# Designing a minibinder against a Dabb family protein

Our target is a Dabb family protein from Microbacteriaceae.

Here is the target's sequence: MTLRHIVSWKLAETDPELNRQQRRAIADALETLPALIPEILRLEVGSNIRESDTAHDVVLVADYADEAALDAYIVHPEHEKVAAFVRGLAASRVSVDYLV

And here is the starting minibinder: GDDDDDDDERRRRRRRRRRARSRRERSEEFIDLYLALLPARIAFPAFLSFLRRRLESGEGGSSDEEDREFNRLFRQFMRAMYEVIIAIQELLN

The predicted pose of the binder on its target:
Amino acid sequence: MTLRHIVSWKLAETDPELNRQQRRAIADALETLPALIPEILRLEVGSNIRESDTAHDVVLVADYADEAALDAYIVHPEHEKVAAFVRGLAASRVSVDYLV
Amino acid sequence: GDDDDDDDERRRRRRRRRRARSRRERSEEFIDLYLALLPARIAFPAFLSFLRRRLESGEGGSSDEEDREFNRLFRQFMRAMYEVIIAIQELLN
Repeated sequence: MTLRHIVSWKLAETDPELNRQQRRAIADALETLPALIPEILRLEVGSNIRESDTAHDVVLVADYADEAALDAYIVHPEHEKVAAFVRGLAASRVSVDYLV
Repeated sequence: GDDDDDDDERRRRRRRRRRARSRRERSEEFIDLYLALLPARIAFPAFLSFLRRRLESGEGGSSDEEDREFNRLFRQFMRAMYEVIIAIQELLN
């Protein structure tokens, strides 16, 4: 069993070019974490390509062995650096955690 | 003799371990520098975008609102530059 952690953000930035640059910065930041946090079994970041009233801008999909591994990731100092960065850019955040 | 050869090999092993650990530590320091540069990745394009818009608009006069926006973006730009300098100094120590 593997725990899949999915987080989706809508960014506050409304200028399309600056928004795209922020999506890339978030992806780059998140993608540094697997080398630093061994609990991450898999991590990918996606940028939205379909605009709609319900669409978000960026999605994280990451796998952990179990809830304890996810908890260790959440409190990891390197994760907190990236989370603070994303928190400063996001207008909305939703998440789903499930077993695969 | 043999004792001297064993001591040399121990010294070579210790040097190799120190270099390997140093490379790993340096790699982590570079990743930390990259993360410390994230505010610049936000502030620099925003300021550049503002400056381009001002130049493309033919500049004429500027409003008090545009001056306040310039000051906000310039302060963000300078703060981000300062953080980059600090991060580089910590790496170079």

Every structure and binding effect we discuss is a computed estimate that would need confirming at the bench.

## Round 1: Arg41Glu/Leu48Met/Ser49His

Arg41Glu/Leu48Met/Ser49His gives us what is predicted to be a poorer binder than the starting design, our current lead. In the lead, Arg41, on the binder's second helix, rests against target Ala25 and forms a salt bridge with target Asp28. Further along that helix, Ser49 touches target Leu18, while Leu48 has no steady partner.

The variant cannot be placed reliably on the target, so we have no new contacts to read. We can suspect the charge reversal, since glutamate would put an acid beside Asp28.

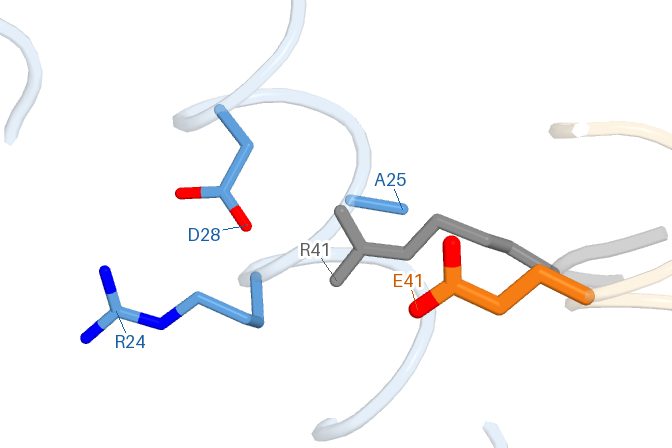
Binder Arg41Glu, with the old side chain in gray, the new one in orange, and target Arg24, Ala25 and Asp28 in blue. These views use one predicted model apiece and draw its polar contacts as dashes; a bond that most other predictions lack is treated as absent in the text.

## Round 2: Ile31Leu/Arg41Ile/Pro45Gln

The Ile31Leu/Arg41Ile/Pro45Gln variant's predicted affinity sinks far below the current lead's. On the lead's second helix, Ile31 nestles against target Thr32 and Leu36, and Pro45 meets target Gln21. The variant's position is uncertain. Leucine keeps position 31 hydrophobic, but isoleucine at 41 cannot form a salt bridge, which may be part of the cost.

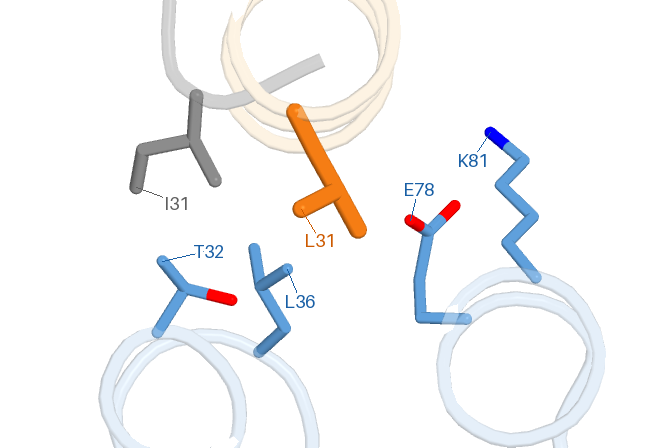
Binder Ile31Leu beside target Thr32, Leu36, Glu78 and Lys81.

## Round 3: Glu28Lys/Arg41Ala/Pro45Val

The Glu28Lys/Arg41Ala/Pro45Val variant is expected to lose a great deal of affinity. Binder Glu28, early in the helix, only grazes target Leu36 in the lead, and no dependable arrangement emerges after the replacements. Alanine at 41 has neither the reach nor the charge to pair with target Asp28, though we cannot separate its effect from the other two.

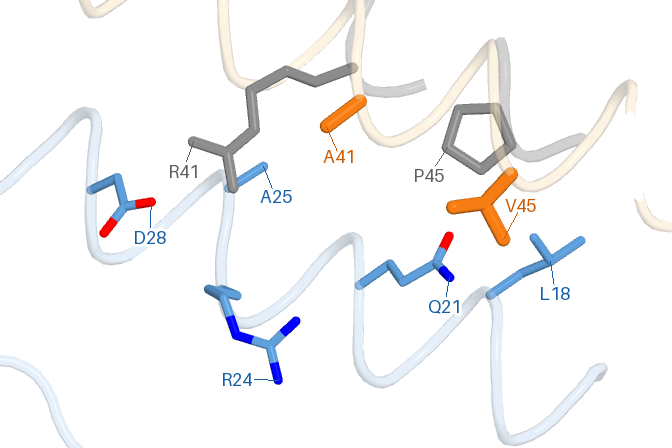
Binder Arg41Ala and Pro45Val, overlaid on the earlier design's pose, near target Leu18, Gln21, Ala25 and Asp28.

## Round 4: Leu38Met/Arg41Ala/Ile42Val

With Leu38Met/Arg41Ala/Ile42Val, the prediction is a far poorer binder than the current lead. Here we meet the hydrophobic middle of the interface: binder Leu38 lies against target Ala29 and Phe85, and binder Ile42 against target Gln22, Phe85 and Leu89. The variant's contacts are unresolved. A more flexible methionine and a shorter valine could loosen this patch just as the arginine's charge disappears.

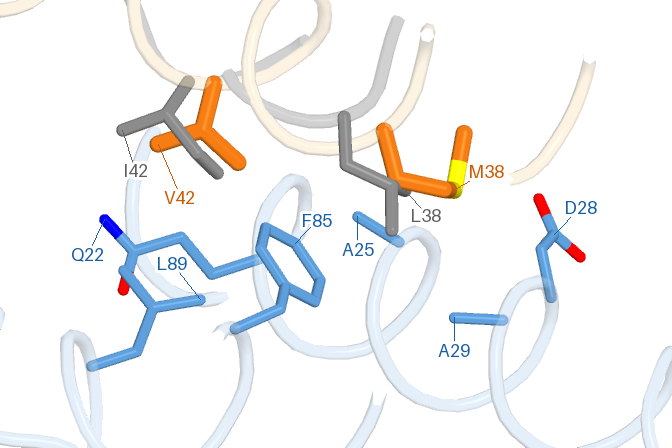
Binder Ile42Val and Leu38Met among target Gln22, Ala29, Phe85 and Leu89.

## Round 5: Ile31Thr/Leu38Trp/Arg41Glu

The computed affinity of Ile31Thr/Leu38Trp/Arg41Glu falls far below the current lead's. Without a trustworthy complex, we reason from the old contacts. Threonine brings a polar group toward target Leu36, tryptophan may crowd target Ala29 and Phe85, and glutamate would again face target Asp28. Any of these could hurt.

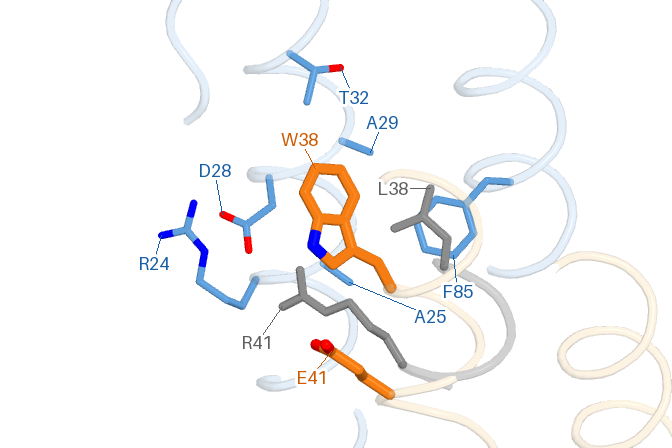
Binder Leu38Trp and Arg41Glu near target Ala25, Asp28, Ala29 and Phe85.

## Round 6: Ile31Phe/Arg41Lys/Pro45Leu

The Ile31Phe/Arg41Lys/Pro45Leu variant is predicted to lose affinity. This time we can inspect the new contacts. Binder Phe31 keeps target Thr32 and Leu36 and adds target Ala35, while binder Leu45 still meets target Gln21. But Lys41, despite its positive charge, finds no stable partner.

Elsewhere, some packing is gained, but binder Tyr34 loses its hydrogen bond to target Asp28, and binder Leu38 leaves target Phe85. Charge alone may be insufficient at 41, where arginine offers a longer reach and a broad hydrogen-bonding tip.

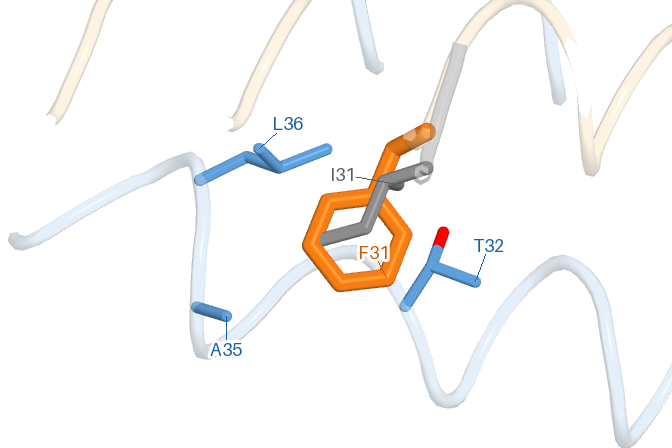
Binder Ile31Phe with target Thr32, Ala35 and Leu36.

## Round 7: Arg41His/Ile42Trp/Pro45Leu

Arg41His/Ile42Trp/Pro45Leu is modelled as a much poorer binder than the current lead, and it has no well-defined place on the target. Histidine is short and mostly neutral, an unlikely substitute in the salt bridge to target Asp28. Tryptophan may also need more room than binder Ile42 occupies beside target Phe85 and Leu89.

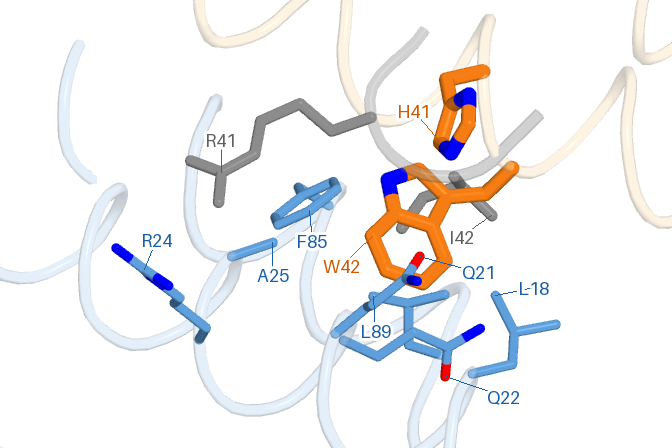
Binder Ile42Trp and Arg41His near target Gln22, Ala25, Phe85 and Leu89.

## Round 8: Tyr34Arg/Leu38Phe/Ala46Val

The Tyr34Arg/Leu38Phe/Ala46Val variant's expected affinity drops far below the current lead's. In the lead, binder Tyr34 lies across target Asp28 and Thr32, and binder Ala46 just brushes target Leu18. The variant cannot be positioned with confidence even though Arg41 remains. Perhaps losing the tyrosine ring, or adding bulk at 38 and 46, spoils the fit of the helix.

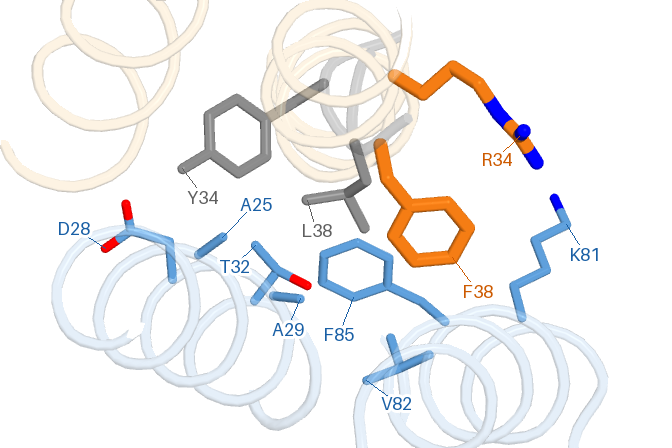
Binder Leu38Phe and Tyr34Arg beside target Asp28, Ala29, Thr32 and Phe85.

## Round 9: Glu25Ser/Pro45Phe/Ser49His

The Glu25Ser/Pro45Phe/Ser49His variant is predicted to gain affinity, and it becomes the current lead with all three replacements. Where serine touched only target Leu18, binder His49 also lies against target Asp15 and Glu17 and hydrogen-bonds to both. Phe45 keeps the contact with target Gln21, and removing proline may make the helix more regular. Position 25, in a binder loop, has no lasting contact before or after.

Binder Arg52 gains a salt bridge to target Glu17, and binder Pro39 and Ile42 pick up target Phe85 and Ala25 respectively, although Tyr34's hydrogen bond goes. Remember that His49 also appeared in round 1, so it does not guarantee a gain.

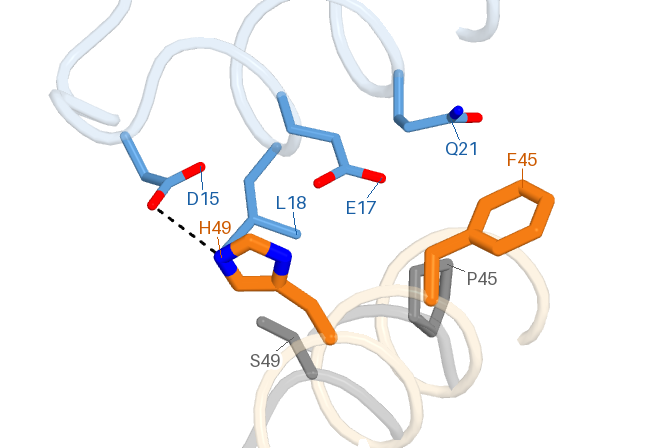
Binder Ser49His and Pro45Phe with target Asp15, Glu17, Leu18 and Gln21.

## Round 10: Asp2Glu/Arg41Glu/Ala46Gln

With Asp2Glu/Arg41Glu/Ala46Gln, we expect a poorer binder than the current lead. Binder Gln46 sits more fully against target Leu18 than alanine did, and loop position 2 remains without a steady contact. Glu41, however, gives up target Ala25 and Asp28 and only skims Gln21. A salt bridge between binder Arg53 and target Asp15 also disappears. The lost charge pairs plausibly outweigh the added packing.

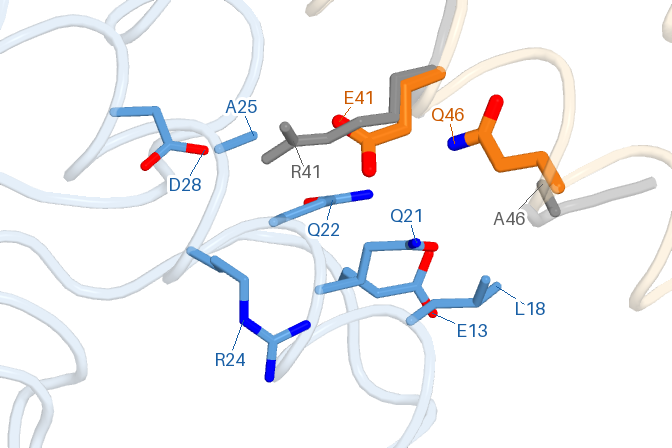
Binder Arg41Glu and Ala46Gln near target Leu18, Gln21, Ala25 and Asp28.

## Round 11: Asp32Gln/Tyr34Thr/Leu38Val

The Asp32Gln/Tyr34Thr/Leu38Val variant's modelled affinity sinks below the current lead's. Binder Asp32 pairs with target Lys81 but sits near the like charge of target Glu78; glutamine hydrogen-bonds to both instead. Binder Thr34 loses target Asp28 and scarcely reaches Thr32, while binder Val38 keeps target Phe85 but trades Asp28 and Ala29 for Ala25.

Binder Leu35 shifts from target Val82 to Thr32, and the contacts of binder Pro39 and Arg53 are lost. The smaller side chains at 34 and 38 seem to cover this surface less well.

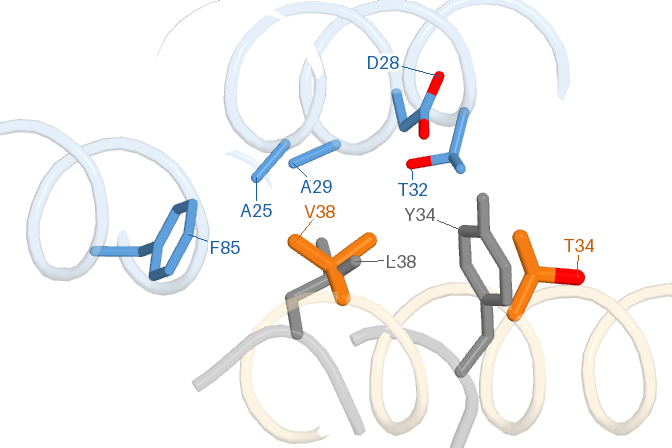
Binder Leu38Val and Tyr34Thr with target Ala25, Asp28, Ala29, Thr32 and Phe85.

## Round 12: Leu35Glu/His49Glu/Arg52Asp

The Leu35Glu/His49Glu/Arg52Asp variant suffers a large loss of predicted affinity, and its binding geometry is unclear. In the lead, Leu35 touches hydrophobic target Ala29 and Val82, where burying a charge should be costly. Acids at binder positions 49 and 52 would probably repel target Asp15 and Glu17.

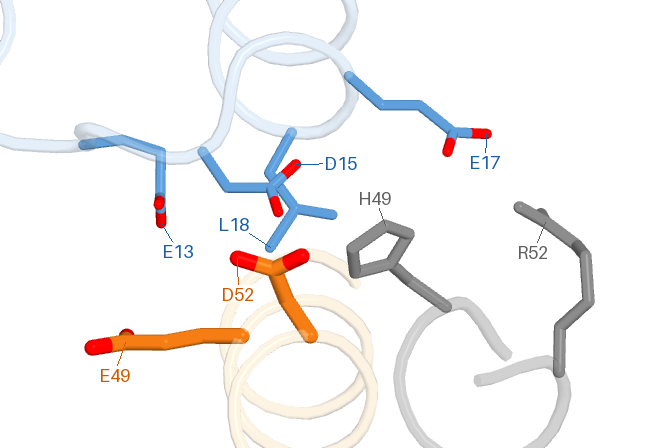
Binder His49Glu and Arg52Asp, overlaid on the earlier design's pose, near target Glu13, Asp15, Glu17 and Leu18.

## Round 13: Leu38Glu/Arg41Phe/Phe45Val

Leu38Glu/Arg41Phe/Phe45Val is computed to be a far poorer binder than the current lead. We get no reliable view of its contacts. Binder Leu38 now touches target Asp28 as well as Ala29 and Phe85, so glutamate could clash in both charge and polarity. Phe41 cannot supply the salt bridge, and Val45 offers target Gln21 less surface.

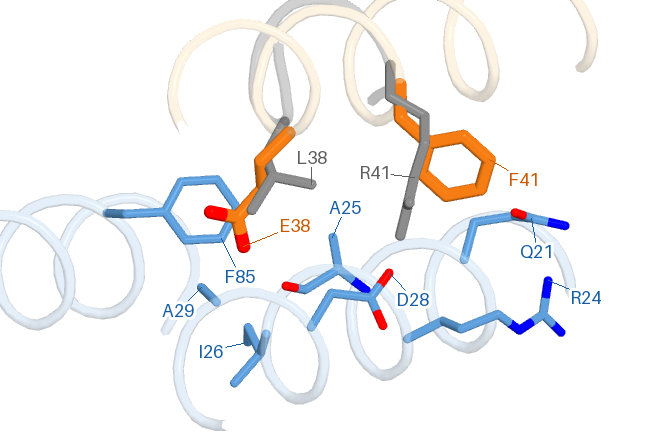
Binder Leu38Glu and Arg41Phe, overlaid on the earlier design's pose, near target Ala25, Asp28, Ala29 and Phe85.

## Round 14: Ala46Gln/His49Ser/Ser63Thr

The predicted affinity of Ala46Gln/His49Ser/Ser63Thr lands far below the current lead's, with no convincing placement on the target. Binder Ser63 lies in a loop without a steady target partner, and Gln46 was accommodated beside target Leu18 in round 10. That makes losing His49's hydrogen bonds to target Asp15 and Glu17 a reasonable suspect, though an unproven one.

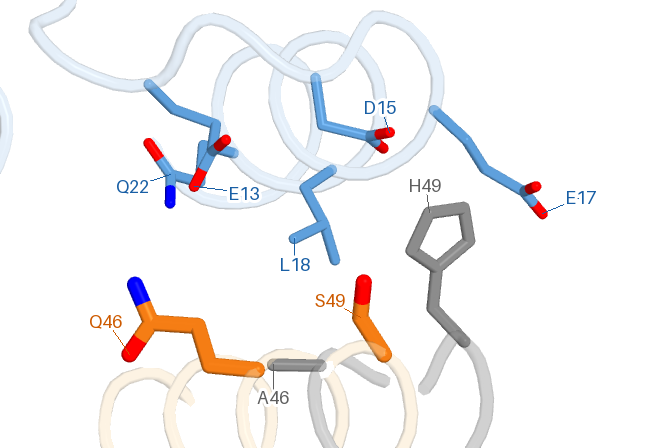
Binder His49Ser and Ala46Gln beside target Asp15, Glu17, Leu18 and Gln22.

## Round 15: Arg24Gln/Glu28Gly/Pro39Ala

The Arg24Gln/Glu28Gly/Pro39Ala variant is predicted to gain a great deal of affinity, and we carry all three replacements forward as the current lead. Binder Glu28 only grazed target Leu36, whereas Gly28 hydrogen-bonds through its backbone to target Glu78 and Lys81. Binder Asp32 and Leu35 gain packing against Lys81, Leu35 reaches target Phe85, and Asp32 escapes its close approach to Glu78. In exchange, binder Ile31 releases target Leu36, and binder Arg41 releases target Ala25.

Ala39 touches Phe85 less than proline did, and loop position 24 has no steady contact either way. Removing an acidic side chain and a helical proline may let the helix settle better, but we cannot divide the credit.

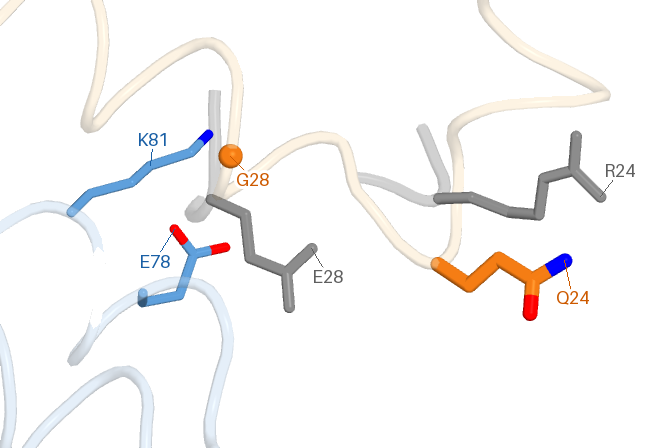
Binder Glu28Gly and Arg24Gln, with the old binder overlaid on the new pose, shown with target Glu78 and Lys81.

## Round 16: Ile42Tyr/Phe45Tyr/His49Asn

With Ile42Tyr/Phe45Tyr/His49Asn, the prediction is a much poorer binder than the current lead. Binder Ile42 fits among target Gln22, Ala25, Phe85 and Leu89, where tyrosine may be too large. Tyr45 adds a hydroxyl near target Gln21, and Asn49 may not span target Asp15 and Glu17 as histidine does. These remain inferences, because the variant's docking is uncertain.

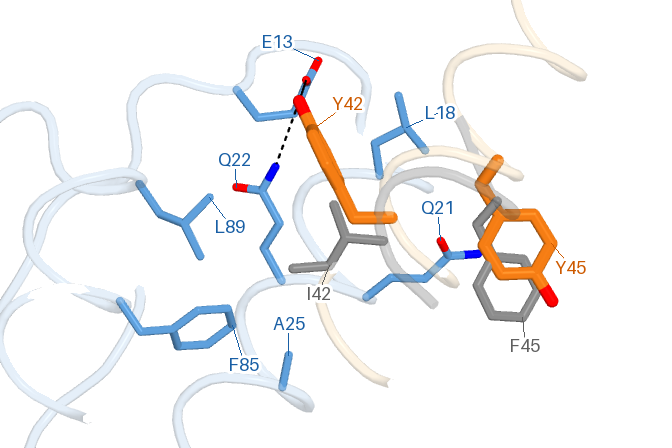
Binder Ile42Tyr and Phe45Tyr near target Gln21, Gln22, Ala25, Phe85 and Leu89.

## Round 17: Arg41Glu/Ile42Val/His49Ser

The Arg41Glu/Ile42Val/His49Ser variant's computed affinity falls below the current lead's. Binder Glu41 loses target Asp28 and merely brushes Gln21. Val42 retains only target Gln22, and Ser49 only target Leu18. Although binder Ile31 regains target Leu36, binder Arg52 loses its salt bridge, Gly28 its bond to target Glu78, and Asp32 its packing against target Lys81. The weakening appears to spread along the helix.

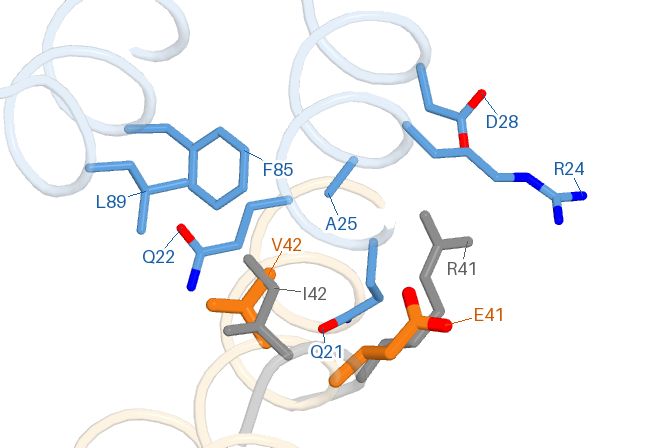
Binder Ile42Val and Arg41Glu with target Gln21, Gln22, Asp28, Phe85 and Leu89.

## Arg24Gln/Glu25Ser/Glu28Gly/Pro39Ala/Pro45Phe/Ser49His

Our best design overall combines the replacements of rounds 9 and 15. It is predicted to bind far better than the start, with a confidently modelled interface.

Its sequence is: GDDDDDDDERRRRRRRRRRARSRQSRSGEFIDLYLALLAARIAFFAFLHFLRRRLESGEGGSSDEEDREFNRLFRQFMRAMYEVIIAIQELLN

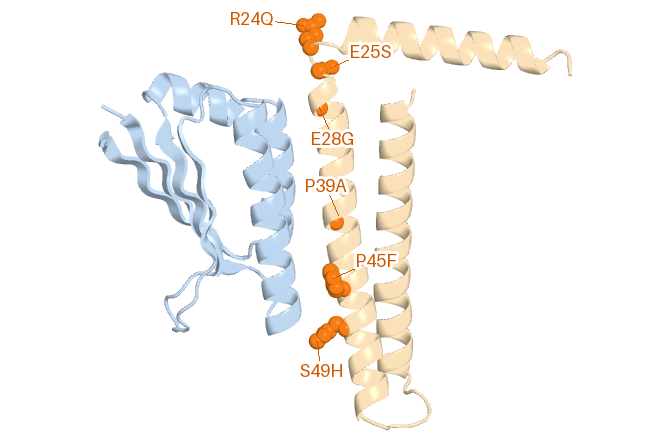
The whole final complex, with the target in pale blue, the binder in pale orange, and side chains that differ from the start as orange spheres.

So what does this target want? Our replacements always come in groups, so preferences at single positions are inferences. The predictions favor one binder helix with a hydrophobic middle: Ile31, Leu35, Leu38 and Ile42 together cover target Ala25, Ala29, Thr32, Val82, Phe85 and Leu89. Aromatic rings add coverage, with binder Tyr34 over target Asp28 and Thr32, and binder Phe45 over target Gln21.

Around that core, they favor matched polar partners. At one end, binder Gly28 offers its backbone to target Glu78 and Lys81, and binder Asp32 pairs with Lys81. In the middle, Arg41 pairs with target Asp28, and every variant that replaces it is predicted to fare worse, even with lysine. At the other end, binder His49, Arg52 and Arg53 engage the acidic target Asp15 and Glu17.

Finally, the predictions favor keeping acids away from binder positions 35, 38, 41, 49 and 52, avoiding both large rings and the smaller valine at 38 and 42, and, more tentatively, leaving proline out of the binding helix.